Biochemist: The target is a bacterial AMP-binding enzyme C-terminal domain-containing protein: MGKTEDVAEAAVVGFPHDIKGQGIYAFVTLMTGVDPIDSIENNIRDKVSKEIGPHAKPDKIQFTPALPKTRSGKIMRRILRKIAEGDFDNLGDISTLADPTVVGNLIDMGQKKT

The starting design is a 71-residue minibinder: GISERFEAQMNEEFKELKEEIKKNKGKDLSPLYNDLFALRVAVPIMAKNLSEKVKEKLAKEEEEVLKMLEQ

Co-folded model of the target and the binder:
């Protein structure tokens, strides 16, 4: 079984990184019934490393039940960038979010990942 | 399915990035190069759910955006 088959949606953003200058943060939604275990995270990093190169491996991967979207279904990458930067107090305009609880969930999980 | 939804997501992201390049002509484009790279990284994460045709289309879109950045 291919392990990346467990991924339903993914959005990737950059963030400032103390050593590399630019880090890579992946936000991933898994297929229904798939638990977010470390082997999936490792498989994601391995696949990215193989397909692009080791420099492209996500520095952080966060599993989430849903990605932040507008009511029209557009993924709001600006919010994801702020979360990746750790800028939880300055997310900008969130009035267009279809489901603002998604953002609270991402903030909670982002704080735990340091 | 998943491949078609991801393709639609990425096409919208490439479109927005092209618009940002035009708006930021003459400015520091480093953030836009970083955004393009992040979009590229999403492809192998989805890879087993993507058809080869979709992967080819996304690679061509990435190349087009890169050409705009280099102009």
């Amino acid at each position: 079984m291919g392990k990346t088959e467990d991924v339903a949606e993914a959005a990737v953003v950059g963030f400032p990184h103390d050593i590399k200058g630019q880090g890579i943060y992946a936000f991933v939604t898994l297929m229904t019934g798939v638990d977010p275990i470390d082997s999936i995270e490792n498989n994601i990093r391995d696949k990215v490393s193989k397909e692009i190169g080791p420099h492209a491996k996500p520095d952080k991967i966060q599993f989430t039940p849903a990605l932040p979207k507008t009511r029209s279904g557009k993924i709001m990458r600006r919010i994801l960038r702020k979360i990746a930067e750790g800028d939880f107090d300055n997310l900008g305009d969130i009035s267009t979010l279809a489901d603002p609880t998604v953002v609270g969930n991402l903030i909670d999980m982002g704080q735990k990942k340091t | 399915g998943i491949s078609e939804r991801f393709e639609a997501q990425m096409n919208e992201e490439f479109k927005e990035l092209k618009e940002e390049i035009k708006k930021n002509k003459g400015k520091d484009l480093s953030p836009l190069y970083n955004d393009l790279f992040a979009l590229r990284v999403a492809v192998p994460i989805m890879a087993k759910n993507l058809s080869e045709k979709v992967k080819e289309k996304l690679a061509k879109e990435e190349e087009e955006v890169l050409k705009m950045l280099e102009q």

Where do they meet?

Structural biologist: The binder's helix 2 lies across the target's strand residues Ala10 and Val12 and helical residues Ile44, Val48 and Ile52, while helix 1 reaches target Lys74 and Arg77. All structures and outcomes here are computed, not measured.

Biochemist: With that design as the baseline, what do p.Glu12Asp and p.Ile45Tyr do?

Structural biologist: They bring a large predicted loss. Asp12 barely reaches target Lys74. Tyr45 trades target Val7 for Val12, Ala26 and Val28, possibly crowding a hydrophobic patch, though either swap could be responsible.

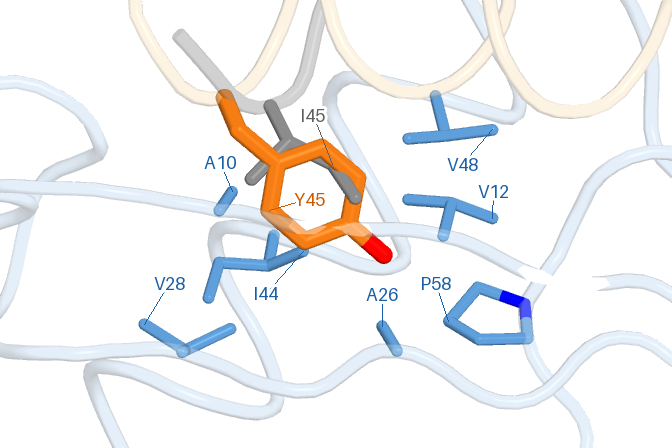
The p.Ile45Tyr swap, old side chain gray and new orange, with target residues including Val12, Ala26 and Ile44 in blue. Dashes in these pictures mark polar contacts in a single prediction; the text counts only contacts that most of the models share.

Biochemist: And p.Glu13His with p.Arg40Gln?

Structural biologist: Predicted binding is about the same, so the baseline stays. His13 keeps target Arg77 and adds Ile75, while Gln40 nearly loses target Ile52. The effects may cancel.

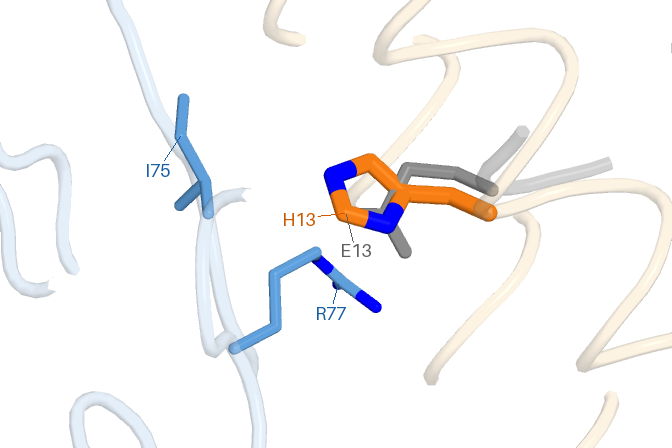
The p.Glu13His swap beside target Ile75 and Arg77.

Biochemist: What about p.Met46Phe and p.Asn49Lys?

Structural biologist: That pair is inferior by the score. Met46 lies along target Ala8, Glu9 and Ala10, whereas Phe46 meets only Val7, so a flexible chain may follow this strand better. Lys49 still hydrogen-bonds to the target backbone.

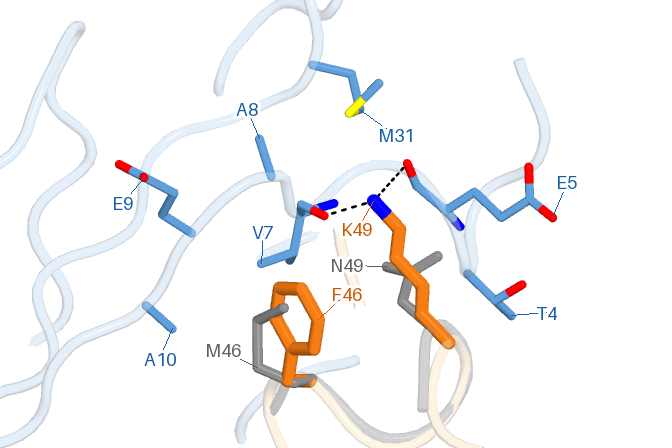
The p.Met46Phe and p.Asn49Lys swaps near target Glu5, Val7 and Ala10.

Biochemist: How do p.Ala38Gly and p.Ala47Leu fare?

Structural biologist: Predicted binding is far weaker. Gly38 gives up packing against target Val12 and Val13, and glycine may also loosen helix 2. Leu47 gains a backbone hydrogen bond to target Lys47.

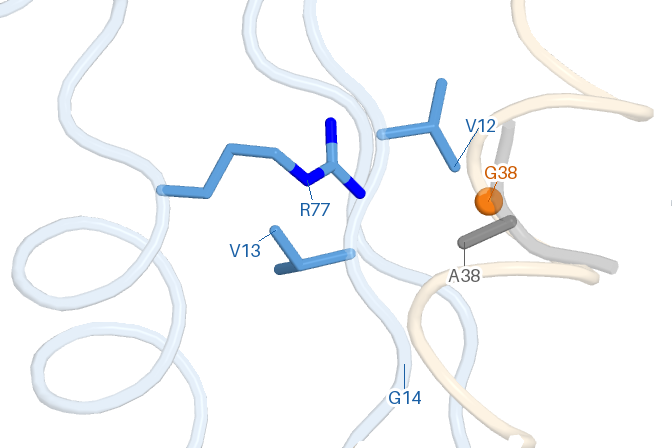
The p.Ala38Gly swap beside target Val12 and Val13.

Biochemist: And p.Ala38Tyr with p.Pro44Ala?

Structural biologist: This is a predicted gain, and both swaps enter the baseline. Tyr38 keeps target Val12 and Val13, extends to Gly14 and hydrogen-bonds to Gln22, as suits a ring with a polar tip. Ala44 retains proline's contacts but may steady the helix, so either could contribute.

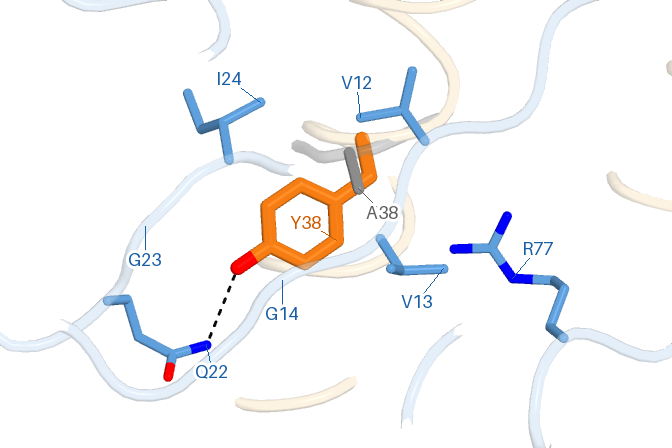
The p.Ala38Tyr swap with target Val12, Val13, Gly14 and Gln22.

Biochemist: What comes of p.Ile45Arg and p.Ala47Ser?

Structural biologist: A large predicted loss, with no reliable placement of the binder. Ile45 sits against target Ala10, Ile44 and Val48, where burying a charge is probably costly. Ala47 has little contact to lose.

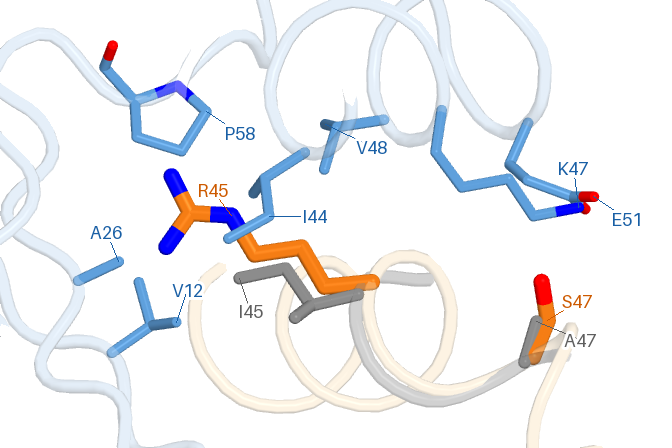
The p.Ile45Arg and p.Ala47Ser swaps, laid onto the earlier pose, near target Ile44, Lys47 and Val48.

Biochemist: And p.Glu13Lys with p.Ile45Val?

Structural biologist: They are far inferior by the score, and the pose is again uncertain. In the baseline, Glu13 forms a salt bridge with target Arg77, which lysine could repel. Valine might also underfill the space around binder position 45.

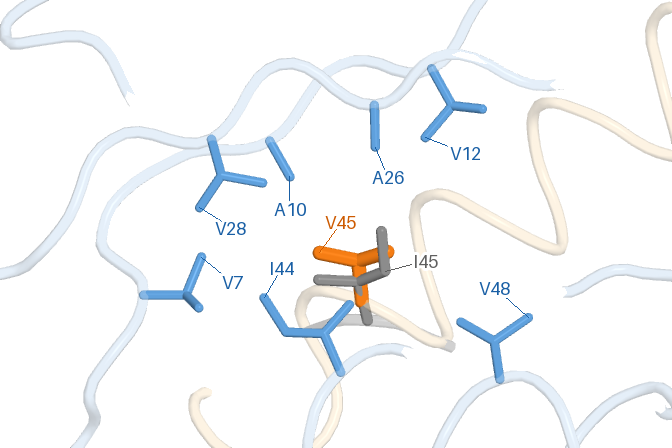
The p.Ile45Val swap among target Ala10, Ile44 and Val48.

Biochemist: What happens with p.Glu13Tyr and p.Tyr38Gly?

Structural biologist: Predicted binding is weaker. Tyr13 exchanges the salt bridge for a hydrogen bond to target Ile75's backbone. Gly38 sheds the ring's packing and its bond to target Gln22, again suggesting that this position needs a side chain.

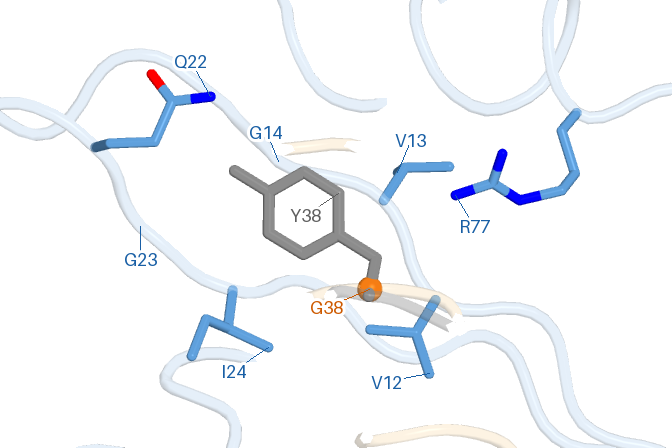
The p.Tyr38Gly swap beside target Val12, Gly14 and Gln22.

Biochemist: How about p.Asn34Phe with p.Ile45Val?

Structural biologist: The score is essentially level, and neither is kept. Phe34 rests on target Gln22, while Val45 holds target Ala10 and Ile44 but loses Val48. That casts suspicion on Lys13 in the earlier valine round, unless Phe34 compensates here.

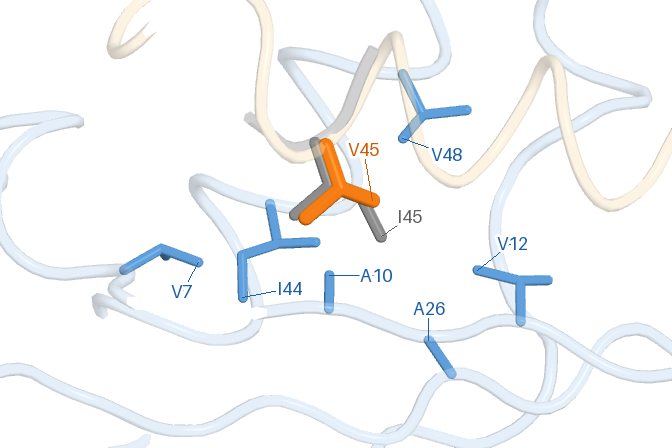
The p.Ile45Val swap facing target Ala10, Ile44 and Val48.

Biochemist: And p.Phe6Arg with p.Leu39Ile?

Structural biologist: They give a predicted loss, although Arg6 gains a salt bridge to target Glu5 and hydrogen bonds to the backbone of Val7 and Ala8. Binder Met46 loses those last two residues, so arginine may displace useful packing. Ile39 drops a faint contact with target Arg77.

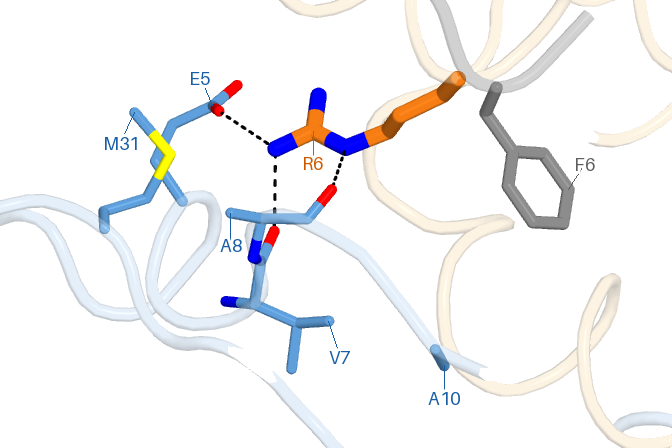
The p.Phe6Arg swap near target Glu5, Val7 and Ala8.

Biochemist: What do p.Glu13Ile and p.Leu39Ala do?

Structural biologist: Predicted binding hardly moves, and the baseline stands. Ile13 still leans on target Arg77, and Ala39 makes no lasting contact. The bridge to Arg77 looks dispensable, perhaps because binder Glu12 gains one with target Lys74.

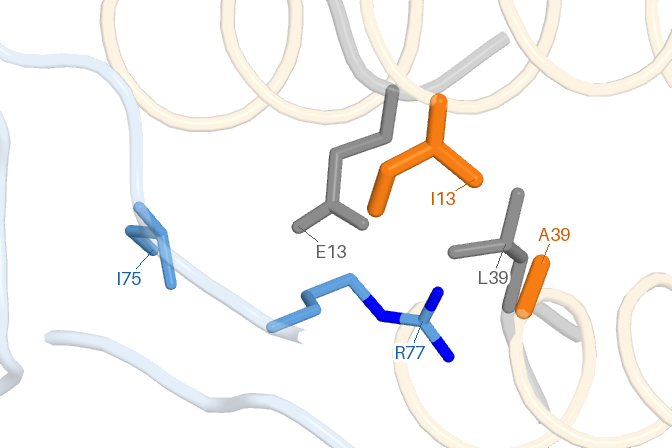
The p.Glu13Ile and p.Leu39Ala swaps by target Ile75 and Arg77.

Biochemist: And p.Ile2Tyr with p.Met46Leu?

Structural biologist: This variant is inferior by the score. Tyr2 keeps target Met31 and picks up Ala8, which Leu46 loses. Branched leucine may fit the strand less well than methionine, but this round cannot separate the swaps.

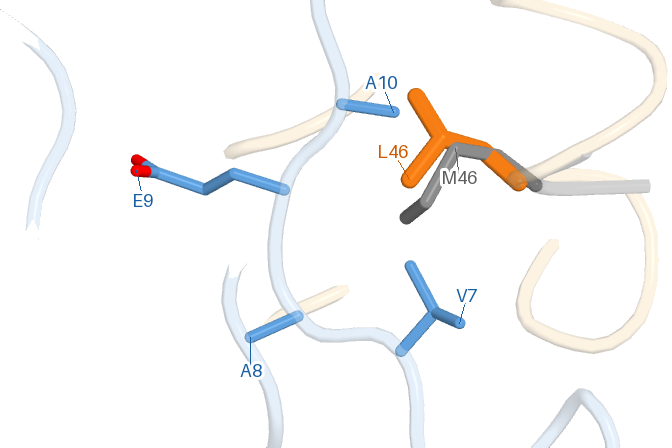
The p.Met46Leu swap along target Val7 to Ala10.

Biochemist: What about p.Phe37Leu and p.Lys48Pro?

Structural biologist: Predicted binding is stronger, and this becomes the baseline. Pro48 keeps contact with target Glu5 and Lys47 while removing a positive charge beside the latter, plausibly relieving repulsion. Leu37 only grazes target Ile24, His55 and Ala56, where phenylalanine packs, but binder Tyr38 now reaches Ile24. Neither swap earns the credit alone.

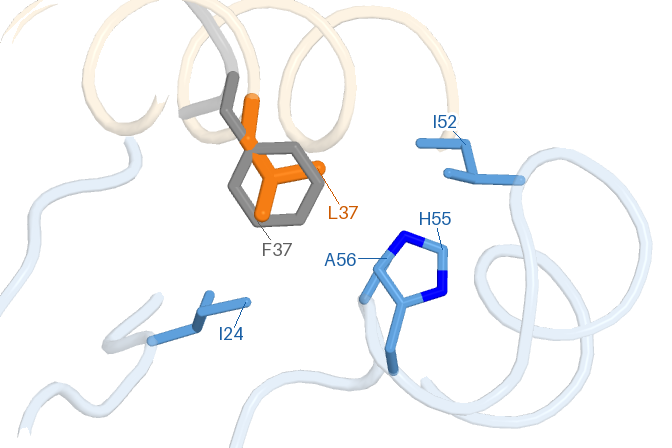
The p.Phe37Leu swap near target Ile24, Ile52, His55 and Ala56.

Biochemist: And p.Ala47Ile with p.Asn49Val?

Structural biologist: They roughly tie with the baseline by the score and are not kept. Ile47 gains packing against target Glu51, perhaps offsetting the hydrogen bond to target Val7 that Val49 gives up.

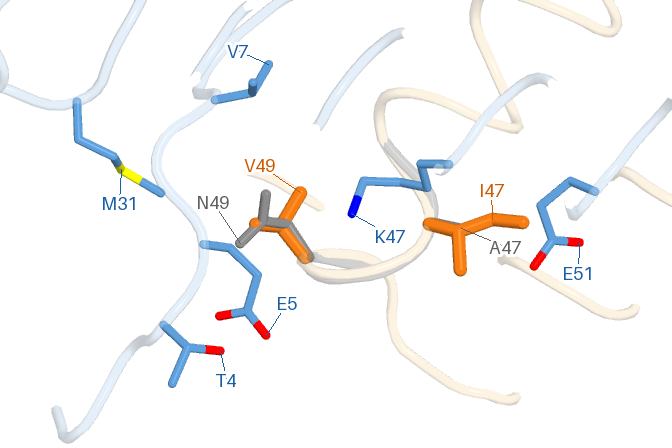
The p.Asn49Val and p.Ala47Ile swaps with target Glu5, Val7 and Glu51.

Biochemist: How do p.Phe6Tyr and p.Ala42Leu fare?

Structural biologist: The predicted loss is large. Both new side chains engage target Ala10, while binder Gln9 loses its hydrogen bond there and Ile45 its packing. The added bulk seems to push established contacts aside.

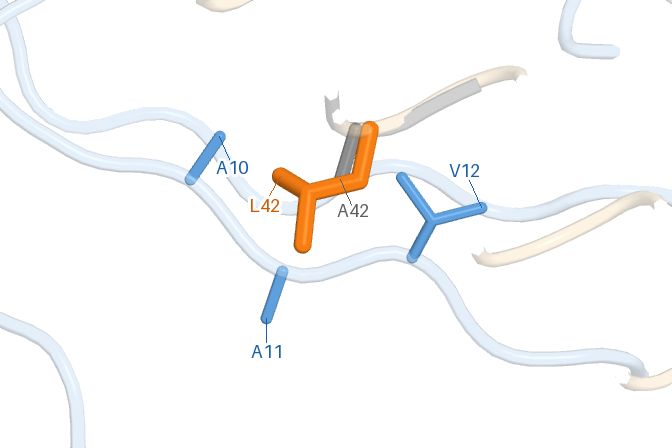
The p.Ala42Leu swap against target Ala10, Ala11 and Val12.

Biochemist: And p.Met46Glu with p.Asn49Lys?

Structural biologist: Predicted binding is weaker. Glu46 hydrogen-bonds to target Ala10's backbone but stops packing against Ala8 and Ala10, probably a poor exchange. Lys49 bonds to the backbone of target Val7 and Ala8, yet it features in two losing pairs and may share the blame.

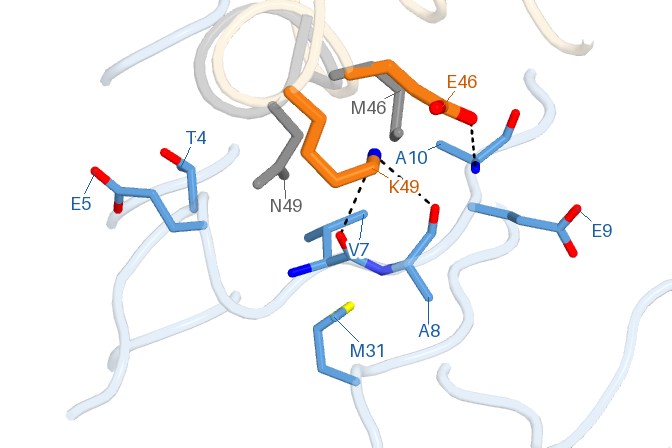
The p.Met46Glu and p.Asn49Lys swaps along target Val7 to Ala10.

Biochemist: Which design is best overall?

Structural biologist: The one carrying p.Phe37Leu, p.Ala38Tyr, p.Pro44Ala and p.Lys48Pro, which has a confidently predicted interface and is far superior to the start by the score: GISERFEAQMNEEFKELKEEIKKNKGKDLSPLYNDLLYLRVAVAIMAPNLSEKVKEKLAKEEEEVLKMLEQ

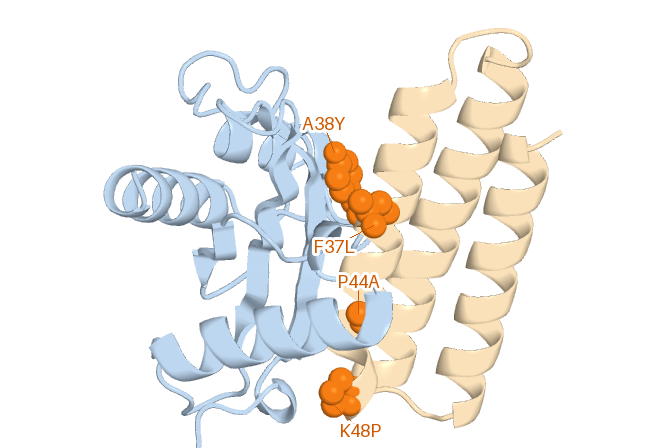
The final complex, target pale blue and binder pale orange, with the changed side chains as orange spheres.

Biochemist: So what does this target want from a binder?

Structural biologist: The predictions favor a largely hydrophobic face on helix 2: tyrosine at 38 spanning target Val12 to Gly14 and bonding to Gln22, compact Val41 and Ala42 over target Val12, aliphatic Ile45 against target Ala10 and Ile44, and flexible Met46 along the strand. Around these they favor Leu37, Ala44 and an uncharged Pro48. On helix 1, Gln9 bonds to the target backbone, and glutamates face target Lys74 and Arg77.

Because the swaps come in pairs, the cautions are inferences: avoid glycine at 38, bulk at 42, tyrosine or arginine at 45, replacing Met46, and positive charge beside target Lys47 or Arg77. New contacts tend not to help the score when they displace existing ones.